The target is hydroxymethylglutaryl-CoA reductase from Thermotogota.

Target sequence: MLVPKNLVNQVYRVGSMKVGEEGLSMEFKNPFTSATIRKFKEIKIDETVFPLERLKMIVEGRTFCGEDENIPLPVGKIMRMILEGYRKPGNHVIEMVITTREIGDLRFKVEDSAGEKQGV

Starting binder: DEDEAKYSGLSKEELERELVALRRGYRALMRILYDDLKDPDGNKEDVRELMERISRFFGRQYKILLRVYRRHQ

Backbone model:
């Protein structure tokens, strides 16, 4: 099922999408209750499936990849998500299907505009 | 089960904090979803299903927490 827009806006940090040396990054916050991502089923960028082995997540300094299971998202914490090697700036739509421990499968759709990090 | 074992290791004060946090999280989620339910462009059936899943999870956690808490008395 698709997570509705107002809930998405509470979880996704709008304006956090950036292109950097590692790839396209964005940030998610959990303001509600501690949650566990049992697994990612699929991630798409602009309707194209992105390989899970290139998906990186950082939570409280710990690094996970998209193939890992039981990724924690504690309440009040930020998850930084990186699509490694994806460096196209501009507007992007990210769509994820995840299985949560608490409430089952969710479809999560995010749209934001990514700027390039300037090195000069 | 797994959740009951987790809560059974907590002190009475920690259980009280968990009860407050659970109620607070539920209220915050439902407040947001109620706004989504009113969105004329939204999918009301998806919103209702999500609210139902959340209510079941929080209801189950609340029952387990209360059971464990009462054993401390």

All structures and binding changes described here come from computation on predicted complexes, and none was measured.

## Trial 1

The binder mutations Asp35→Ser + Asp36→His + Phe57→His were predicted to weaken binding greatly, so the starting design remained the parent, the best design so far. Asp36, on the binder's second helix, had hydrogen-bonded to the target's Asn6 side chain and to the backbone of Asn6 and Leu7. Histidine still packed there but made none of these bonds, a likely contributor to the drop.

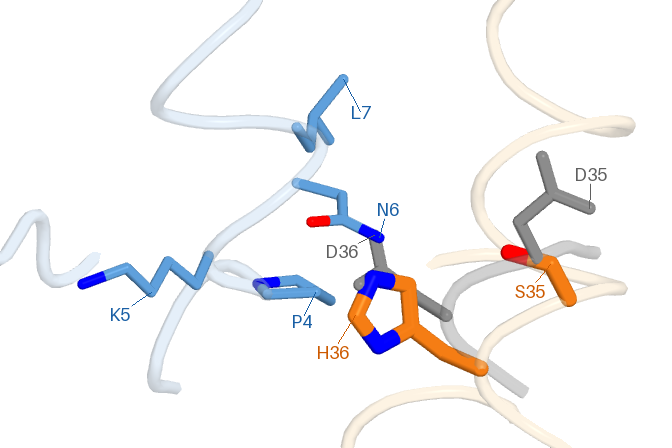
Asp36→His and Asp35→Ser beside target Pro4, Asn6 and Leu7, with old side chains gray, new ones orange and target residues blue. In every panel, a dashed line is a polar contact in that particular model; the discussion ignores those that don't recur across predictions.

## Trial 2

With Glu2→Phe + Glu49→Asp + Leu50→Gln, predicted affinity was far lower. In the parent, Glu49 and Leu50 on the third helix lay against target Met1, and Leu50 also reached Pro4. A polar glutamine may suit that greasy patch poorly, but the mutant could not be placed reliably enough to tell.

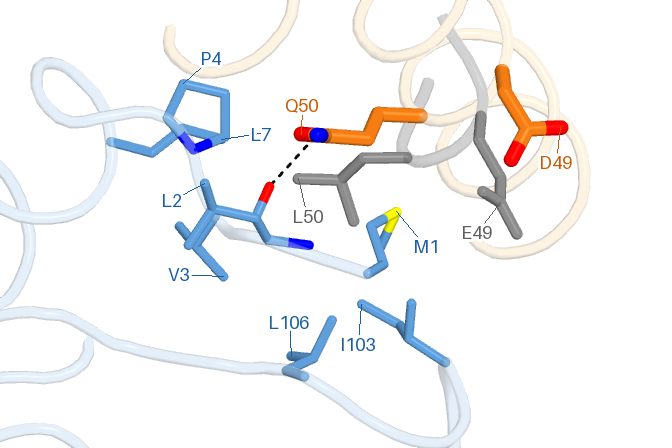
Leu50→Gln and Glu49→Asp near target Met1, Pro4 and Leu106.

## Trial 3

The modelled interface deteriorated with Leu29→Phe + Val47→Ala + Phe58→Ile. The binder's new Phe29 reached target Leu7 as well as Phe32. However, Ala47 only grazed target Pro4, and Ile58 lost the contact with target Thr33. Packing lost at the smaller side chains may have outweighed the gain.

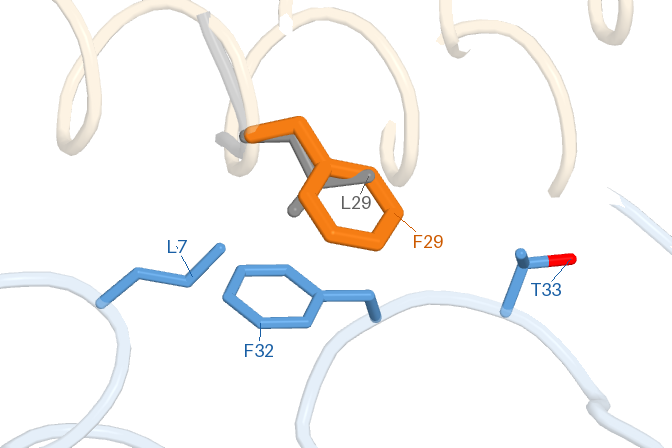
Leu29→Phe with target Leu7, Phe32 and Thr33.

## Trial 4

Leu29→Ile + Leu33→Trp + Asp36→Phe was expected to reduce affinity sharply. The original residues had covered target Phe32, Pro4, Asn6 and Leu7. No dependable complex emerged, so crowding by the aromatic rings is only a guess, although a phenylalanine side chain cannot supply aspartate's hydrogen bonds.

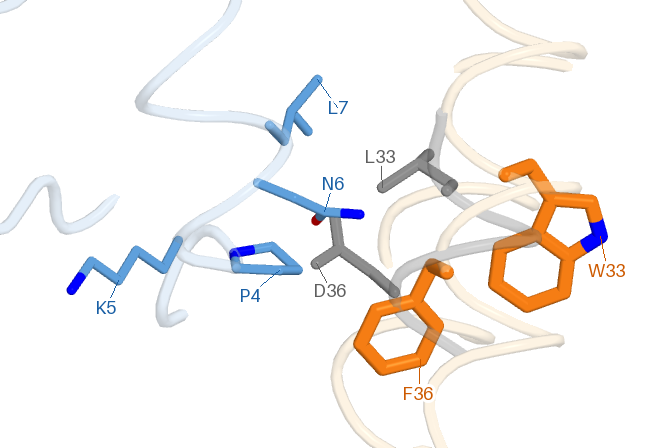
Asp36→Phe and Leu33→Trp beside the target stretch from Pro4 to Leu7.

## Trial 5

The Asp3→Glu + Leu33→Met + Phe58→Lys variant was predicted to bind much more weakly. Binder Asp3 had formed a salt bridge with target Arg101, whereas the longer glutamate sat near target Glu102, a like charge. Even a conservative swap can thus replace attraction with repulsion. Met33 also lost touch with target Pro4, and Lys58 with target Thr33.

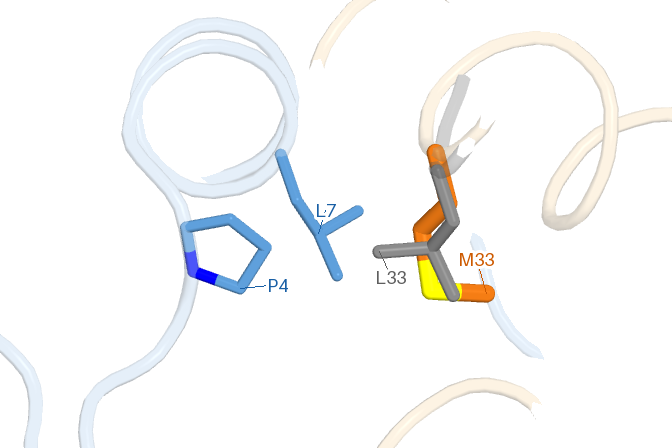
Leu33→Met next to target Pro4 and Leu7.

## Trial 6

Predicted affinity fell steeply with Glu2→Arg + Gly25→Lys + Val47→Glu. Binder Lys25 gained packing and a backbone hydrogen bond at target Phe32, but Arg2 brought positive charge close to target Arg101. That repulsion may have added to losses elsewhere: binder Ala28 left Phe32, and Asp36 lost its bond to the target's Leu7 backbone.

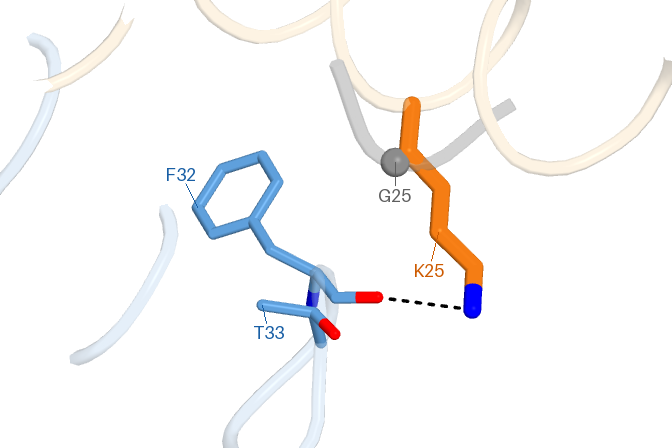
Gly25→Lys beside target Phe32 and Thr33.

## Trial 7

Asp3→Ser + Leu29→Arg + Leu50→Val + Ile54→Gln was predicted to weaken binding severely. The mutant's position on the target was uncertain. Judging from the parent, it removed the charge that paired with target Arg101 and put charged or polar groups where the binder had met hydrophobic target Phe32 and Ile103.

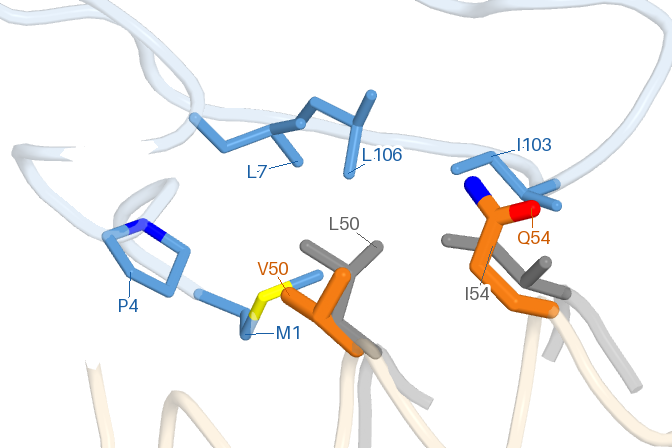
Leu50→Val and Ile54→Gln near target Met1, Pro4 and Ile103.

## Trial 8

After Ala5→Glu + Ala28→Arg + Arg48→Glu + Leu50→Phe, the modelled interface deteriorated badly. Binder Phe50 kept leucine's contacts with target Met1 and Pro4 and added Val3, Leu7, Ile103 and Leu106. Arg28 stayed against target Phe32, and neither new glutamate engaged the target. The contacts do not readily explain so large a drop.

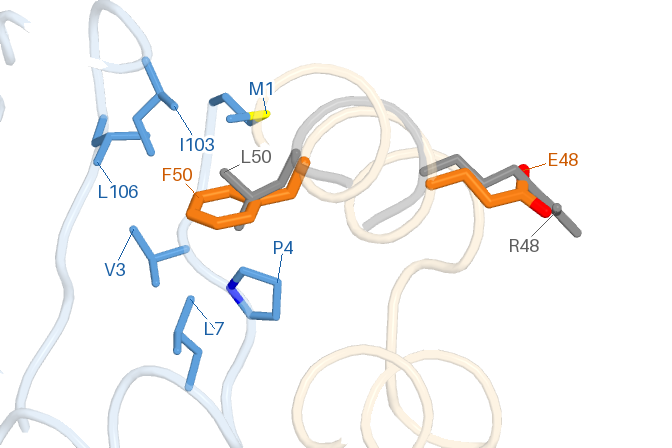
Leu50→Phe and Arg48→Glu, with target residues including Met1, Val3, Ile103 and Leu106.

## Trial 9

Ile32→Arg + Glu49→Gln + Arg53→Lys gave a much lower predicted affinity. Binder Ile32 had nestled among target Asn6, Leu7, Gln10 and Phe32, of which arginine retained only Gln10. Lys53 preserved the charge and packing of Arg53 but lost its hydrogen bonds to the target backbone at Ile103 and Asp105, which probably depended on the broad guanidinium group.

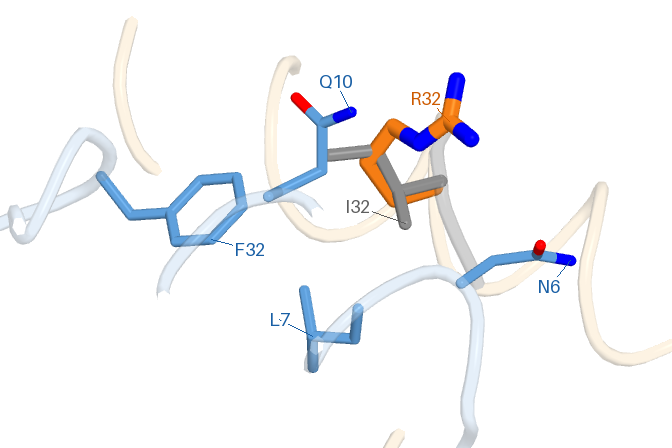
Ile32→Arg among target Asn6, Leu7, Gln10 and Phe32.

## Trial 10

A binder carrying Asp3→Tyr + Gly25→Trp + Asp36→Phe was predicted to bind far more weakly. Tyr3 lay against target Arg101 and hydrogen-bonded to Glu102, while Trp25 covered target Phe32 and Thr33. These gains apparently could not repay the loss of the salt bridge, the Asp36 hydrogen bonds and packing by binder Ala28 and Phe58.

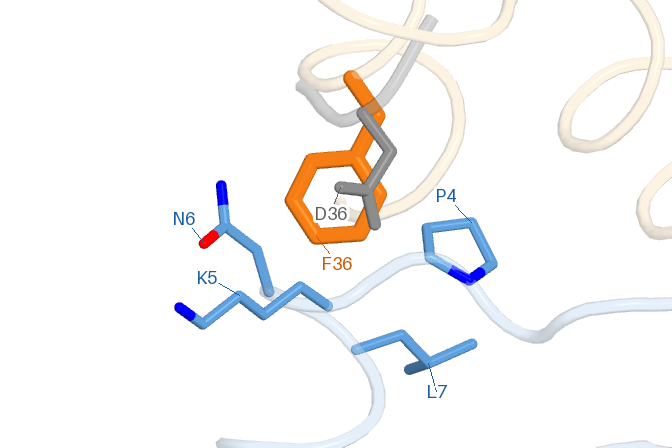
Asp36→Phe with target Pro4, Lys5, Asn6 and Leu7.

## Trial 11

A large reduction in affinity was expected from Asp3→Val + Ile32→Lys + Leu33→Met. There was no trustworthy bound arrangement to inspect. Plausibly, valine's inability to form a salt bridge with target Arg101 mattered, as did placing a charge where binder Ile32 had met target Leu7 and Phe32.

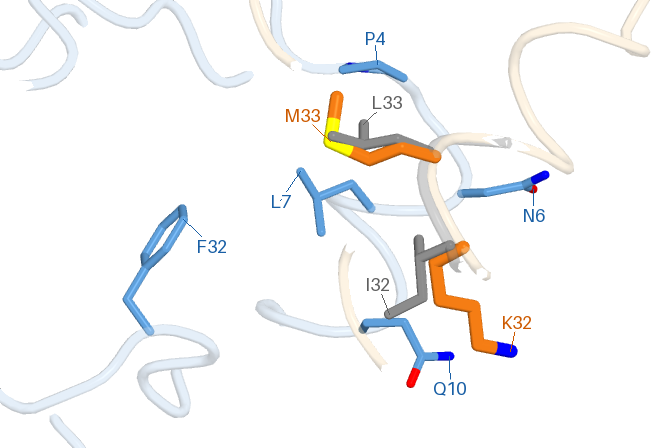
Ile32→Lys and Leu33→Met near target Pro4, Leu7, Gln10 and Phe32.

## Trial 12

Gly25→His + Ala28→Glu + Asp36→Ser + Arg53→Pro made the modelled interface deteriorate sharply. Binder His25 hydrogen-bonded to the backbone of target Phe32, but Glu28 no longer touched that residue. Ser36 and Pro53 kept only packing, against target Pro4 and Ile103 respectively. Proline, which lacks a backbone NH, may also have strained the third helix.

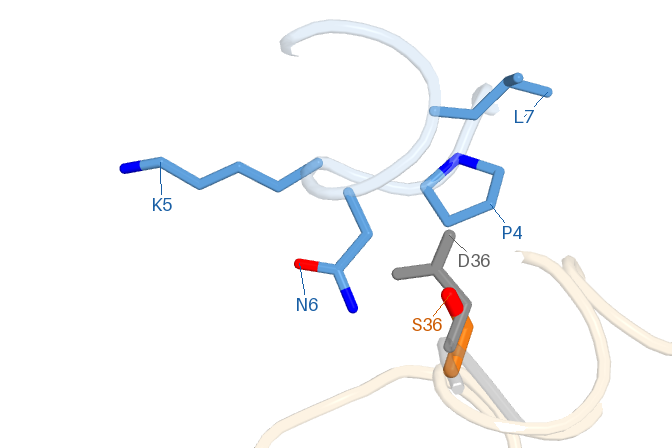
Asp36→Ser facing target Pro4, Asn6 and Leu7.

## Trial 13

Predicted affinity was far lower for Glu2→Ala + Ala28→Ile + Asp36→Asn + Leu50→Phe. Binder Asn36 still hydrogen-bonded to the target's Asn6 side chain, but no longer to the backbone. Phe50 again made broad contact, while binder Leu33 lost target Pro4 and Leu7, and binder Ile32 lost target Phe32. The bulky ring may have disturbed how the neighbouring helix sat.

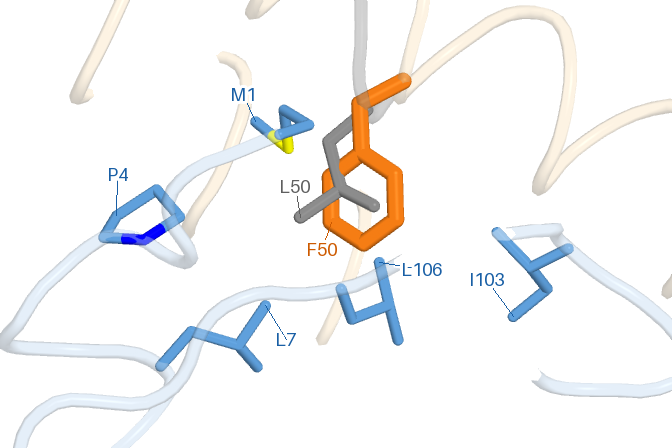
Leu50→Phe among target Met1, Leu7, Ile103 and Leu106.

## Trial 14

Asp36→Asn + Phe57→Arg + Phe58→Ser was predicted to weaken binding. Binder Arg57 touched target Ile103 in addition to Glu102, while Ser58 gave up target Thr33. Asn36 again missed the backbone bonds despite being close to aspartate in size, suggesting that they need a carboxylate.

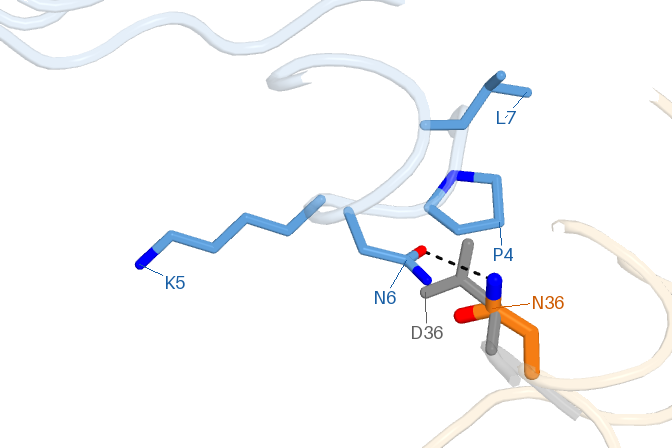
Asp36→Asn alongside target Pro4, Asn6 and Leu7.

## Trial 15

Lys6→Arg + Ala28→Leu + Gly42→Asn + Leu50→Ile was predicted to strengthen binding, and this variant became the parent. Gly42, in a binder loop, had made no lasting contact, but asparagine rested on target Pro4 and hydrogen-bonded to the Lys5 backbone. Nearby, binder Asp41 gained a salt bridge to target Lys5, and binder Asp46 met target Met1 and bonded to the Leu2 backbone.

Ile50 kept target Met1 and traded Pro4 for Leu106, Leu28 offered target Phe32 a larger hydrophobic partner, and Arg6 stayed clear of the interface. The wider grip on the target's N-terminal stretch is a plausible cause, though no mutation was tested alone. The gain came even though binder Leu33 lost target Leu7 and Arg53 lost its bond to target Asp105.

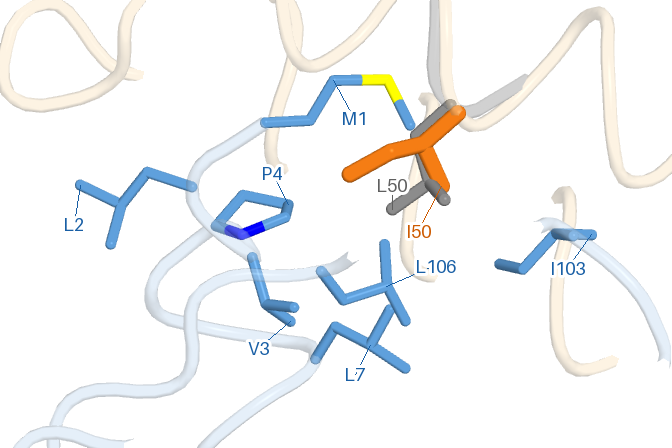
Leu50→Ile with target Met1, Pro4, Ile103 and Leu106.

## Trial 16

Relative to the new parent, Leu28→Ala + Leu29→Phe + Arg53→Asp was expected to reduce affinity greatly. Binder Ala28 and Phe29 both still met target Phe32. The short, acidic Asp53, however, lost target Met1 and the bond to the Ile103 backbone, and binder Asp46 let go of target Met1 and Leu2. Loosening around Met1 may account for much of the decline.

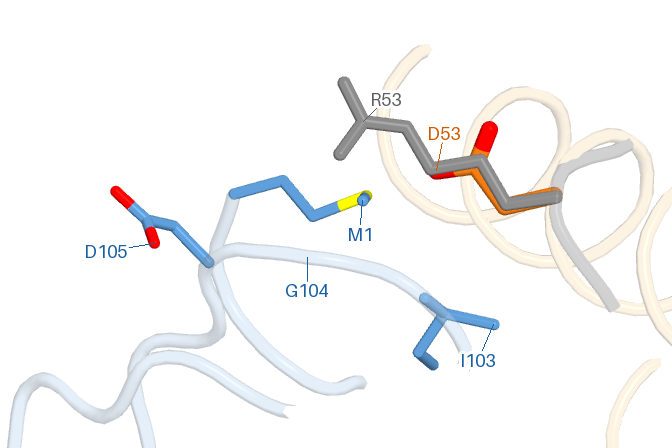
Arg53→Asp near target Met1, Ile103, Gly104 and Asp105.

## Trial 17

The Val20→Arg + Lys44→Leu + Ile54→Ala variant was predicted to bind more tightly and was carried forward as the parent. Binder positions 20 and 44 had no consistent target contact before or after. Ala54 only brushed target Ile103, where isoleucine had packed, and binder Leu33 lost target Pro4. The contacts leave this gain unexplained.

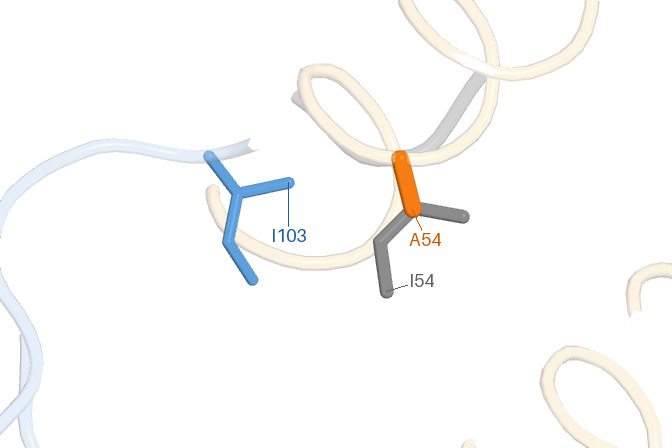
Ile54→Ala opposite target Ile103.

## Trial 18

With Glu2→Trp + Asp36→Gln + Arg53→Leu + Phe57→His, the modelled interface deteriorated greatly, and the parent was kept. Packing at the mutated sites survived, and Trp2 settled against target Arg101. Yet Gln36 and Leu53 made none of the earlier bonds to the target backbone, and binder Asn42 lost its bond to target Lys5. Packing alone seemed a poor substitute.

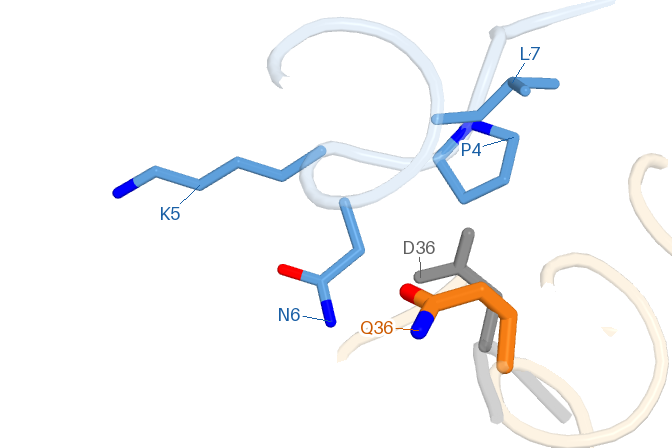
Asp36→Gln next to target Pro4, Lys5, Asn6 and Leu7.

## What the target wants from a binder

The best design came from trial 17, with a predicted affinity far higher than that of the start and a confidently modelled interface. It carried Lys6→Arg + Val20→Arg + Ala28→Leu + Gly42→Asn + Lys44→Leu + Leu50→Ile + Ile54→Ala.

Final binder: DEDEARYSGLSKEELERELRALRRGYRLLMRILYDDLKDPDNNLEDVREIMERASRFFGRQYKILLRVYRRHQ

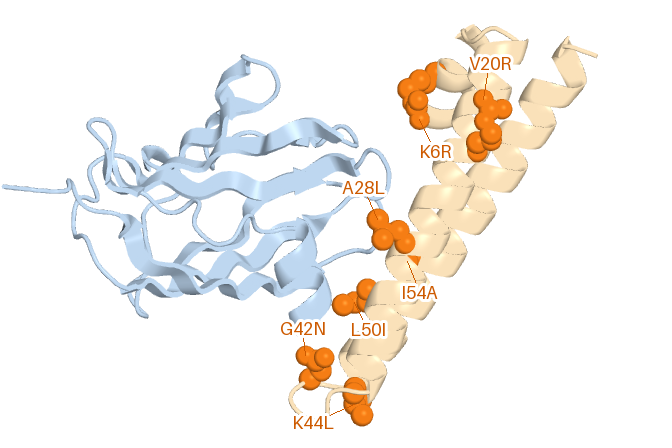
The final complex, with the target pale blue, the binder pale orange and side chains that differ from the start as orange spheres.

Because mutations always came in groups, the preferences of single positions are inferences. The predictions favor hydrogen bonds to the target backbone: from binder Asp36 to Asn6 and Leu7, from Asn42 to Lys5, from Asp46 to Leu2, and from Arg53 to Ile103. They also favor keeping binder Asp3 paired with target Arg101.

For packing, they favor aliphatic side chains at binder positions 28, 29 and 32 around target Phe32, Val47 against target Pro4, Ile50 against target Met1 and Leu106, and Phe57 and Phe58 against target Glu102 and Thr33, respectively. Binder position 54 can be small.

The predictions argue against replacing binder Asp36 or Arg53, even with close relatives, putting a positive charge at binder position 32, or bringing like charges near target Arg101 and Glu102. Extra aromatic bulk also deserves caution, since every variant that introduced it was predicted to bind more weakly, even when the ring touched more of the target.